The binder covers a surface of the target, a DUF2442 domain-containing protein from Suipraeoptans intestinalis, that consists mostly of loops, with some strand and helix, and mixes exposed aromatic side chains with acidic ones. The 94-residue minibinder meets it with its second and third helices. All structures and binding effects described here come from computation, and none from experiment.

Target sequence: MYMVFHHAAKELRLLGEGVLEVDFVNGERRRYDMKVLIPKIPCMKRLIEEEDFFQKGVLSPAGWGIRWDDEVDTDIEEIYVNGVAI

Starting binder sequence: KRREREELLEELRELLQELERLYEEREEEAEEDGSDAEQIKLRRIRSFIRQLAYFIRKLEEEEDDDDDEDGLSDEEIAKLTDGIRVEARELARR

Modelled complex:
Amino acid sequence: MYMVFHHAAKELRLLGEGVLEVDFVNGERRRYDMKVLIPKIPCMKRLIEEEDFFQKGVLSPAGWGIRWDDEVDTDIEEIYVNGVAI
Amino acid sequence: KRREREELLEELRELLQELERLYEEREEEAEEDGSDAEQIKLRRIRSFIRQLAYFIRKLEEEEDDDDDEDGLSDEEIAKLTDGIRVEARELARR
């Protein structure tokens, strides 16, 4: 049973150097640095090491994830729970 | 209107069941493969299932309580549902 509120993202801003911001449909906002995931998920380093790759990120169709390609993506819950409220 | 919401809920519940079966199949494969890429895909499917289950519960609550809800408008529900269908298909493709 899920006990955490989950909300769709409505806007994504890619600030560079792995840093992004998300506005949620409920009005909350988060800033998150994707680099914190690299130690646990090595393929995430592509976001930093490949030229122009980070800028390709988009919100998934339901707004429940951010996708860069078939290998690199993240669920929006990571951003909501572990991001910095702004 | 009430009937449309019930038809939507049935569709979403069926989609949830399909995704749960997909998750189980992928979980078995990940036990054999064990790659980081497969674990990431599994995590994505699990997260989507959690979000969909929550969305279904929210829709059920609005139906039962009926109060004003400043939750989601009909337009917002339709947009999310369309996105949910597309995203679920993409997850099922790999």

Every mutation is in the binder. Each mutant is compared with the parent sequence, the best design up to that point.

## Proline at position 87

The first mutant changes glutamate 87 to proline in the third helix. The glutamate rests against target Ser60, Pro61 and Ala62, hydrogen bonding to the serine and the alanine backbone. The change is predicted to decrease affinity sharply, and no reliable binding mode emerges. Proline cannot supply those bonds and may also distort the helix.

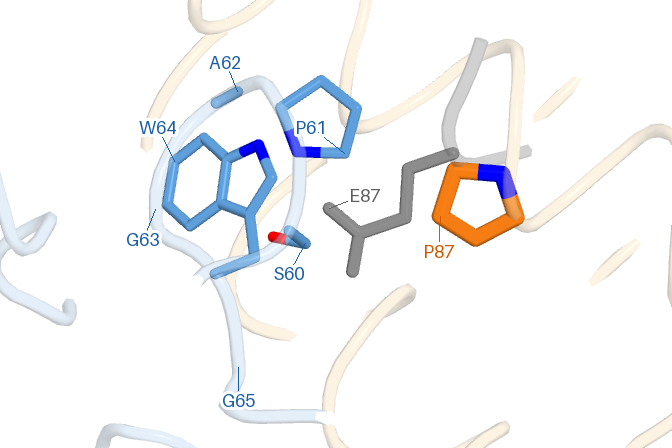
Glutamate 87 to proline near target Ser60, Pro61 and Ala62, with the old side chain gray, the new one orange and target residues blue. Each close-up shows one of several predicted models, with close polar atoms joined by dashes; some don't hold up in repeat predictions, and the text doesn't count them.

## Leucine at position 84

Isoleucine 84, which lies against target Trp64 from the third helix, becomes leucine. With this mutation, the complex is expected to be much less stable, and the binder cannot be placed with confidence. Both residues are hydrophobic and equal in size, so the position of the branch probably matters.

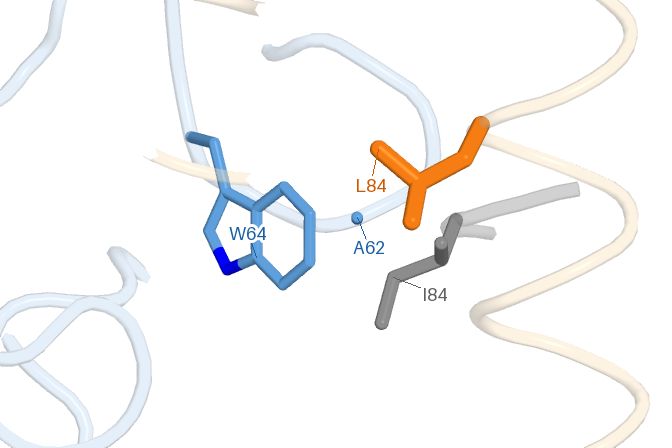
Isoleucine 84 to leucine beside target Ala62 and Trp64.

## Phenylalanine at position 94

Changing arginine 94 to phenylalanine alters the binder's terminal residue, which only grazes target Asp70. For predicted binding, this is inconsequential. The ring finds no lasting partner, while binder Glu90 gains a salt bridge to target Arg67. The terminus seems to contribute little, and the parent sequence stays.

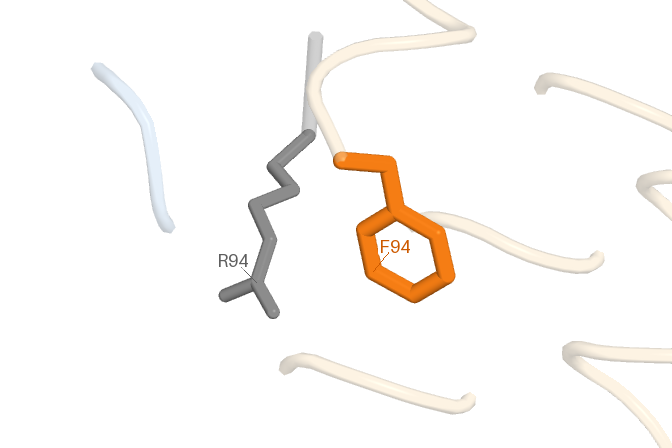
Arginine 94 to phenylalanine, with no target residue near enough to draw.

## Methionine at position 51

In the second helix, glutamine 51 contacts target His6 and Trp64, and here it becomes methionine. The change decreases computed affinity and leaves the binding mode uncertain. Methionine is similarly long but lacks the amide, suggesting that this site prefers a polar group.

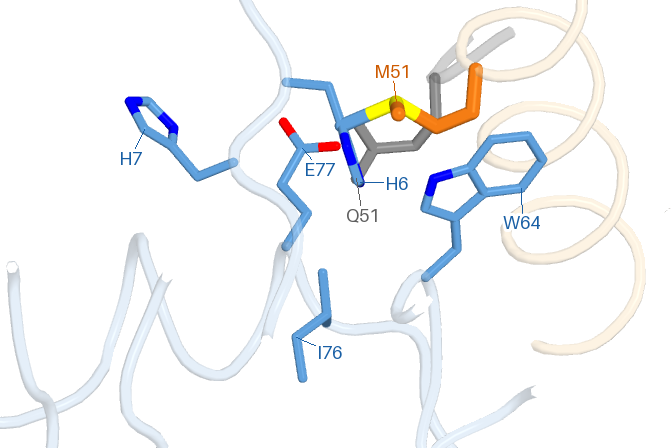
Glutamine 51 to methionine near target His6, Trp64 and Glu77.

## Leucine at position 44

The mutation of arginine 44 to leucine replaces a second-helix residue that forms a salt bridge with target Asp73. The complex is predicted to be about as stable as before. Leucine lies along target Asp73, Thr74 and Asp75, binder Ile40 reaches target Met44, and binder Glu90 pairs with target Arg67. These contacts may offset the lost bridge, but the mutation is not kept.

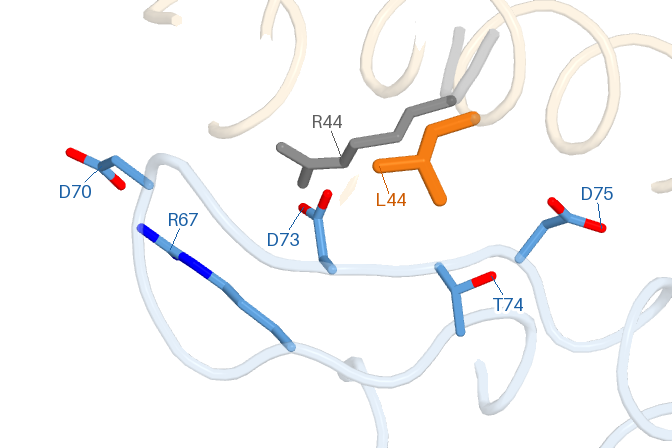
Arginine 44 to leucine near target Asp73, Thr74 and Asp75.

## Isoleucine at position 87

This mutant changes glutamate 87 to isoleucine, again replacing the residue that hydrogen bonds to target Ser60 and the Ala62 backbone. The modelled effect on binding is very harmful, with no dependable placement of the binder. Isoleucine suits a helix far better than proline does, so their shared inability to make those bonds is the likelier explanation for both results.

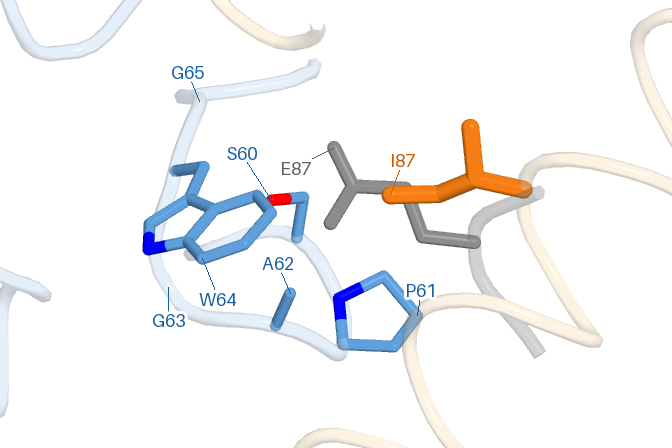
Glutamate 87 to isoleucine, overlaid on the parent's pose near target Ser60, Pro61 and Ala62.

## Lysine at position 44

Arginine 44, the partner of target Asp73, now becomes lysine. The change decreases predicted affinity. Lysine retains the salt bridge, and binder Glu90 gains one with target Arg67, so the contacts do not explain the decline. Since leucine is tolerated, charge alone evidently does not decide the result here.

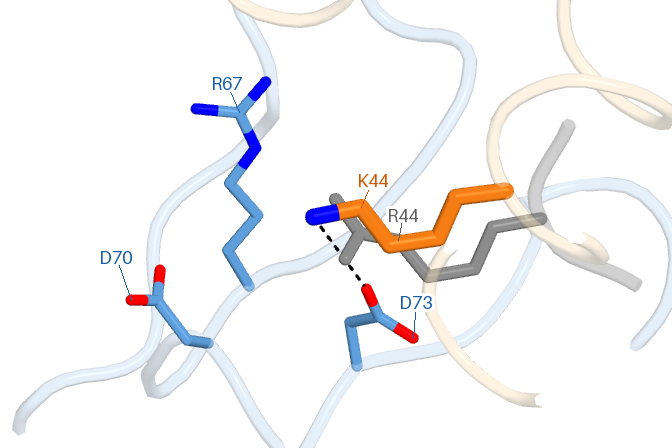
Arginine 44 to lysine near target Arg67, Asp70 and Asp73.

## Phenylalanine at position 84

The mutation of isoleucine 84 to phenylalanine replaces an aliphatic neighbour of target Trp64 with an aromatic one. The resulting complex is expected to be far less stable, and its geometry is unresolved. Together with the leucine mutant, this suggests that the site needs the particular shape of isoleucine.

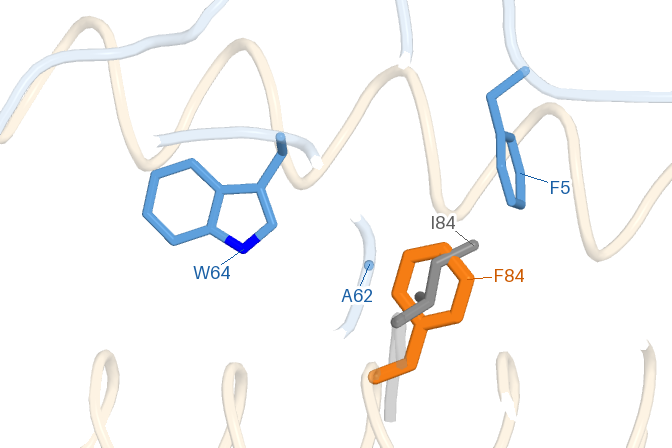
Isoleucine 84 to phenylalanine near target Phe5, Ala62 and Trp64.

## Isoleucine at position 54

Tyrosine 54, which leans on target Phe5 and His6 from the second helix, becomes isoleucine. This makes little difference to modelled binding. Isoleucine contacts target Met3 instead, and the bridge from binder Glu90 to target Arg67 appears again. One nonpolar contact seems able to replace another, and the parent sequence is retained.

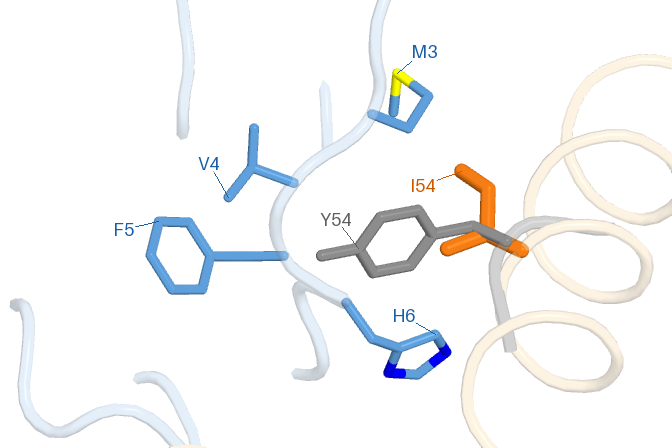
Tyrosine 54 to isoleucine beside target Met3, Phe5 and His6.

## Asparagine at position 51

Changing glutamine 51 to asparagine shortens the side chain against target His6 and Trp64 by one carbon. The change increases predicted affinity, and this mutant becomes the parent sequence.

Asparagine keeps the Trp64 contact and hydrogen bonds to target Asp75 as the binder settles into a different position. Binder Ser47 now hydrogen bonds to that same aspartate, and binder Arg50 forms a salt bridge with it. Binder Arg44 gains a hydrogen bond to the backbone of target Asp69, while binder Ile40 leaves target Ile41. The shorter amide probably permits a polar network that methionine could not join.

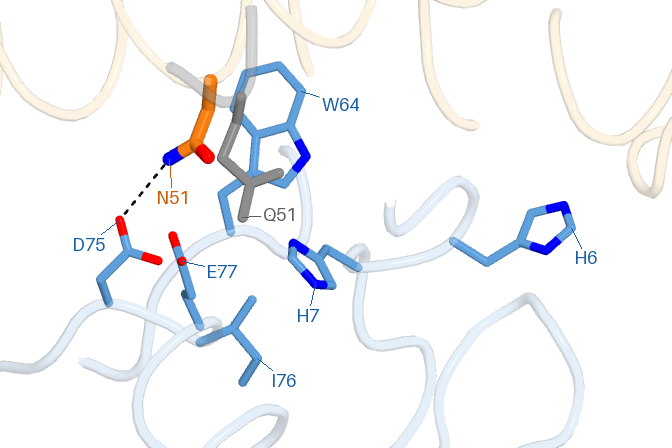
Glutamine 51 to asparagine near target His6, Trp64 and Asp75.

## Leucine at position 44 alongside Asn51

The mutation of arginine 44 to leucine recurs in the new parent sequence. Here the arginine bridges to target Asp73, bonds to the Asp69 backbone and touches Asp70, although it sits near the positive Arg67. The complex is predicted to be much less stable. Leucine retains only a contact with Asp73. The repositioned binder apparently depends more on the arginine's polar bonds, so a mutation tolerated in one background can be costly in another.

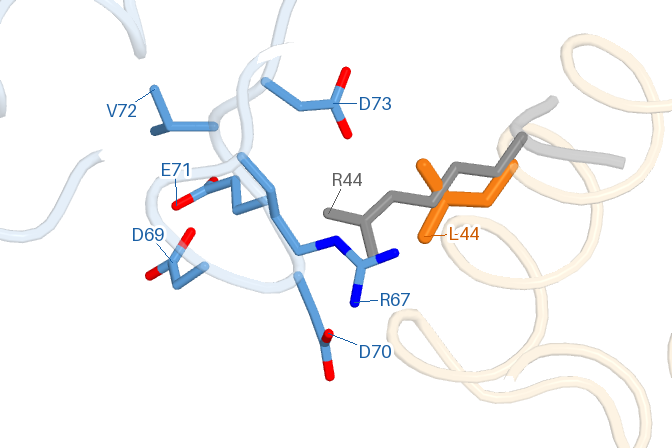
Arginine 44 to leucine near target Arg67, Asp69, Asp70 and Asp73.

## Positions 43, 44 and 58

This mutant combines arginine 43 to tyrosine, arginine 44 to serine and lysine 58 to tryptophan in the second helix. Arg43 has no persistent partner, Arg44 holds target Asp69 and Asp73, and Lys58 touches target Phe5. The combination is harmful to computed binding.

Tyr43 stays free, Ser44 hydrogen bonds to Asp73, and Trp58 keeps the Phe5 contact. Binder Leu80 gains contact with target Ala62 and Trp64, but binder Glu87 and Glu90 lose their bridges to target Arg67, which binder Arg94 now approaches. Lost charge pairing is a plausible cause, though no mutation is isolated.

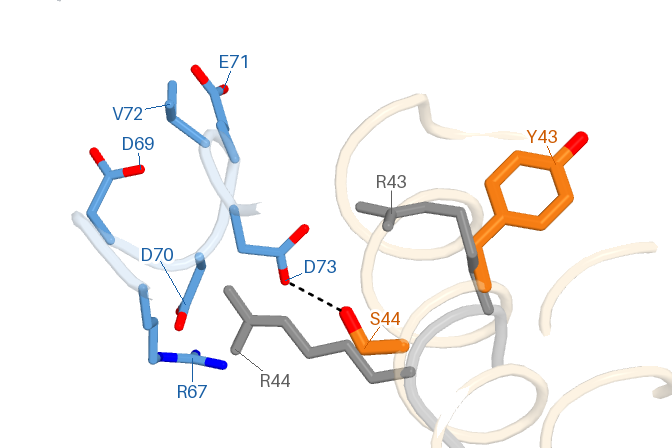
Arginine 44 to serine and arginine 43 to tyrosine near target Asp69, Asp70 and Asp73.

## Positions 61, 80 and 91

Glutamate 61 to arginine, in the second helix, accompanies leucine 80 to methionine and leucine 91 to arginine in the third. The original residues brush target Met3, Ala8 and Ala62, and Arg67, respectively. Together the changes decrease expected affinity. Arg61 has no stable partner, Met80 rests on Ala8, and Arg91 sits near the target's Arg67. Repulsion between these last two may outweigh small gains elsewhere, but the effects cannot be separated.

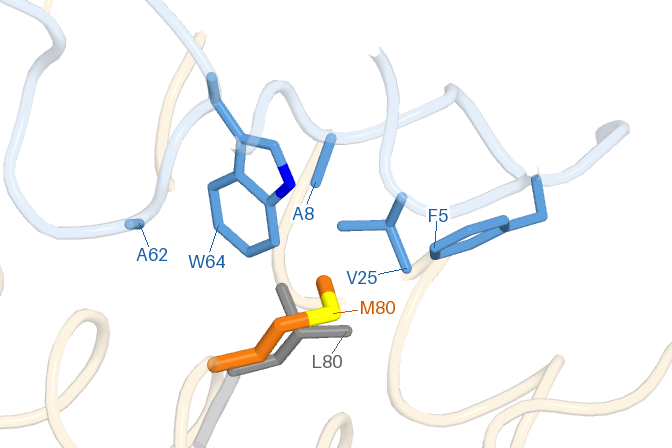
Leucine 80 to methionine near target Ala8, Ala62 and Trp64.

## Positions 52, 54 and 80

Here leucine 52 to phenylalanine joins tyrosine 54 to phenylalanine and leucine 80 to serine. Leu52 meets target Trp64 from the second helix, Tyr54 has no regular partner in this parent, and Leu80 skims target Ala8 and Ala62. The modelled complex is far less stable.

Phe52 scarcely reaches Trp64, Phe54 contacts target Met3 and Phe5, and Ser80 disengages. The binder moves, losing the bonds from its Arg50 and Asn51 to target Asp75 and from its Arg44 to target Asp69. Disturbed packing around the tryptophan may be responsible, although any of the mutations could contribute.

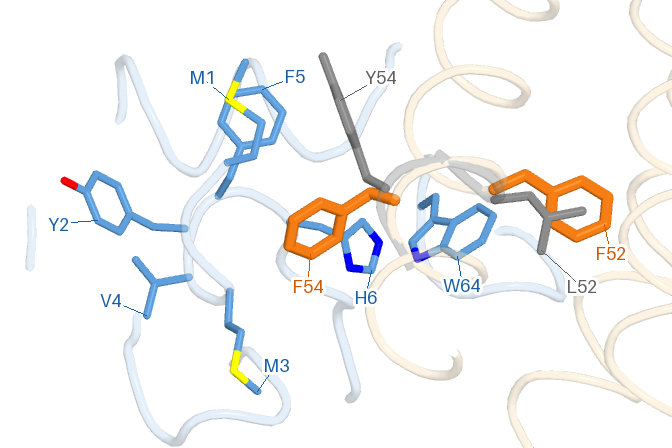
Tyrosine 54 to phenylalanine and leucine 52 to phenylalanine near target Met3, Phe5 and Trp64.

## Glutamate at position 83

Glycine 83, in light contact with target Pro61 and Ala62 from the third helix, becomes glutamate. For predicted binding, this is very harmful. The glutamate presses against Pro61 and the binder is displaced, breaking the links from its Arg44 to target Asp69 and from its Arg50 to target Asp75. Glycine probably allows a close approach that a long, charged side chain obstructs.

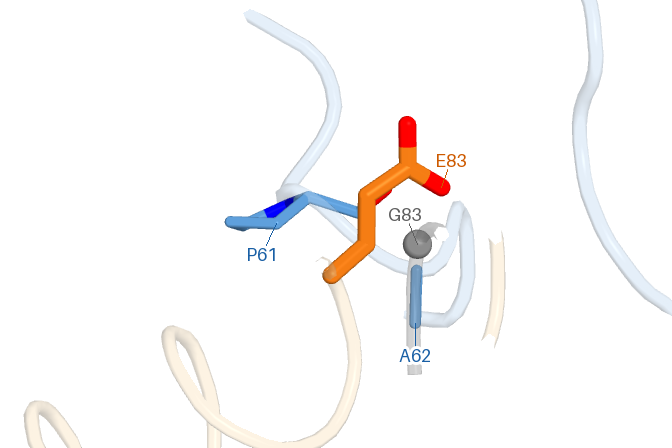
Glycine 83 to glutamate beside target Pro61 and Ala62.

## Positions 36, 40 and 58

This mutant carries aspartate 36 to threonine, isoleucine 40 to valine and lysine 58 to glutamine, all in the second helix. Asp36 makes no sustained contact, Ile40 touches target Glu71, and Lys58 touches target Phe5. The changes increase computed affinity, and all three pass into the parent sequence.

Thr36 remains unengaged, Val40 contacts target Asp70, and Gln58 stays on Phe5. Removing a negative charge from the end of the helix near the acidic loop could help, as could the smaller valine. The contacts change too little to settle the cause.

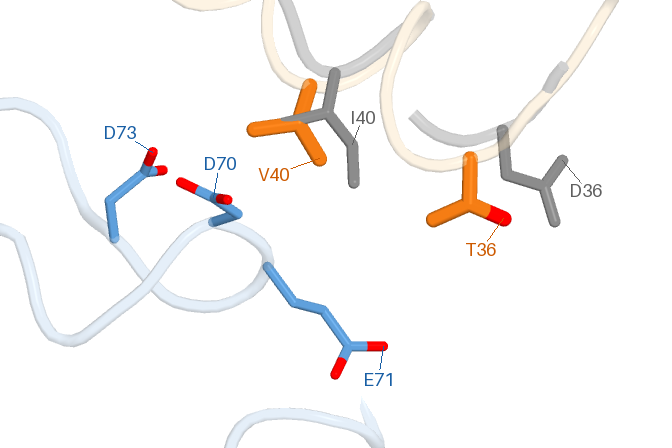
Isoleucine 40 to valine and aspartate 36 to threonine near target Asp70, Glu71 and Asp73.

## Positions 57, 76 and 91

Arginine 57 to leucine, in the second helix, is combined with glutamate 76 to threonine and leucine 91 to tyrosine in the third. Arg57 lacks a consistent partner, Glu76 lies against target Val25, and Leu91 grazes target Arg67. The complex is expected to be about as stable as before. Leu57 brushes target Val4, Thr76 preserves the Val25 contact, and Tyr91 hydrogen bonds to Arg67. These positions seem permissive, though opposing effects could cancel, and the mutations are not kept.

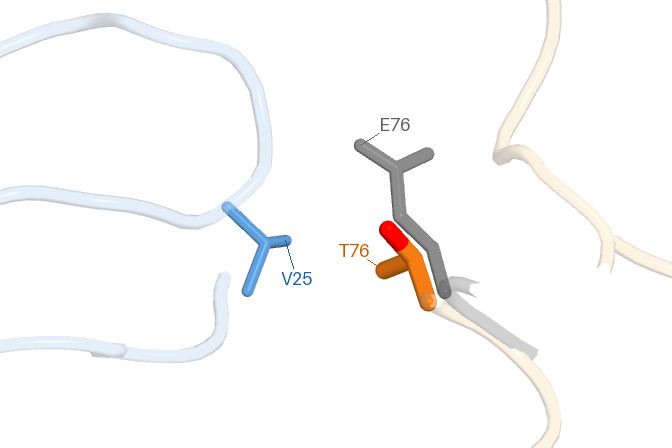
Glutamate 76 to threonine beside target Val25.

## Glutamine at position 57

Arginine 57, still without a lasting target contact, becomes glutamine. The predicted effect on binding is negligible. Glutamine only just reaches target Met3, consistent with a position at the rim of the interface, and the parent sequence stands.

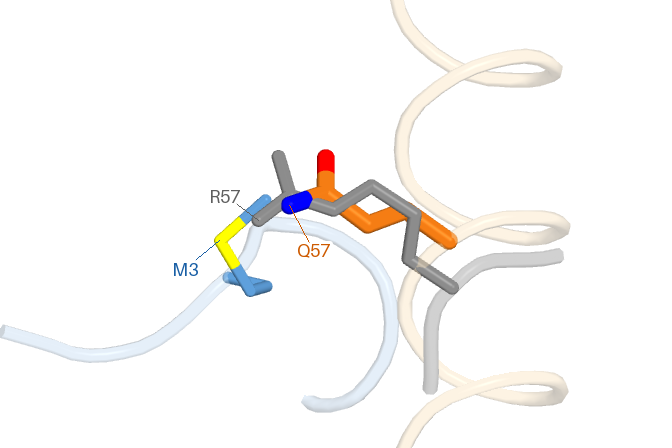
Arginine 57 to glutamine near target Met3.

## The resulting design

The best design carries glutamine 51 to asparagine, aspartate 36 to threonine, isoleucine 40 to valine and lysine 58 to glutamine. It is predicted to bind far better than the starting sequence, through a confidently modelled interface.

Final binder sequence: KRREREELLEELRELLQELERLYEEREEEAEEDGSTAEQVKLRRIRSFIRNLAYFIRQLEEEEDDDDDEDGLSDEEIAKLTDGIRVEARELARR

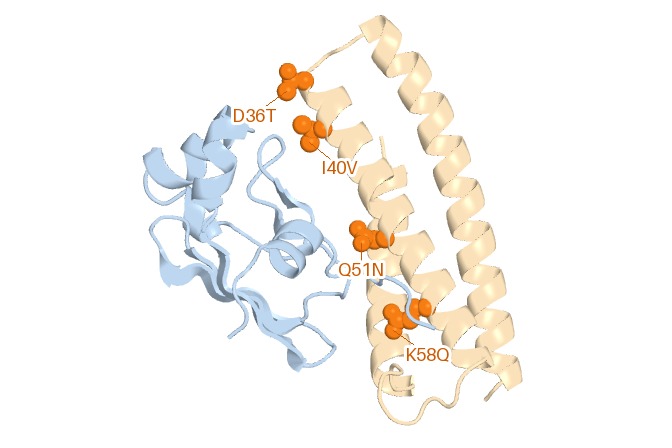
The whole final complex, with the target pale blue, the binder pale orange and side chains that differ from the start as orange spheres.

The predictions favor a hydrophobic cluster around target Trp64, formed by binder Phe48, Leu52, Phe55 and Ile84, with isoleucine specifically at 84. Around it they favor well-placed polar groups on the binder: a short amide at 51 for target Asp75, arginine at 44 for target Asp73 and the Asp69 backbone, and glutamate at 87 for target Ser60 and the Ala62 backbone. In the final model, binder Arg43 also pairs with target Asp73, and binder Glu87 and Glu90 with target Arg67. Binder positions 54, 57 and 94 appear more forgiving.

The predictions disfavor reshaping the side chain at 84, replacing Gly83 with a bulky charged residue, and putting nonpolar residues at 51, at 87 or, once Asn51 is present, at 44. On weaker evidence from combined mutations, they also argue against enlarging Leu52 or adding positive charge beside target Arg67.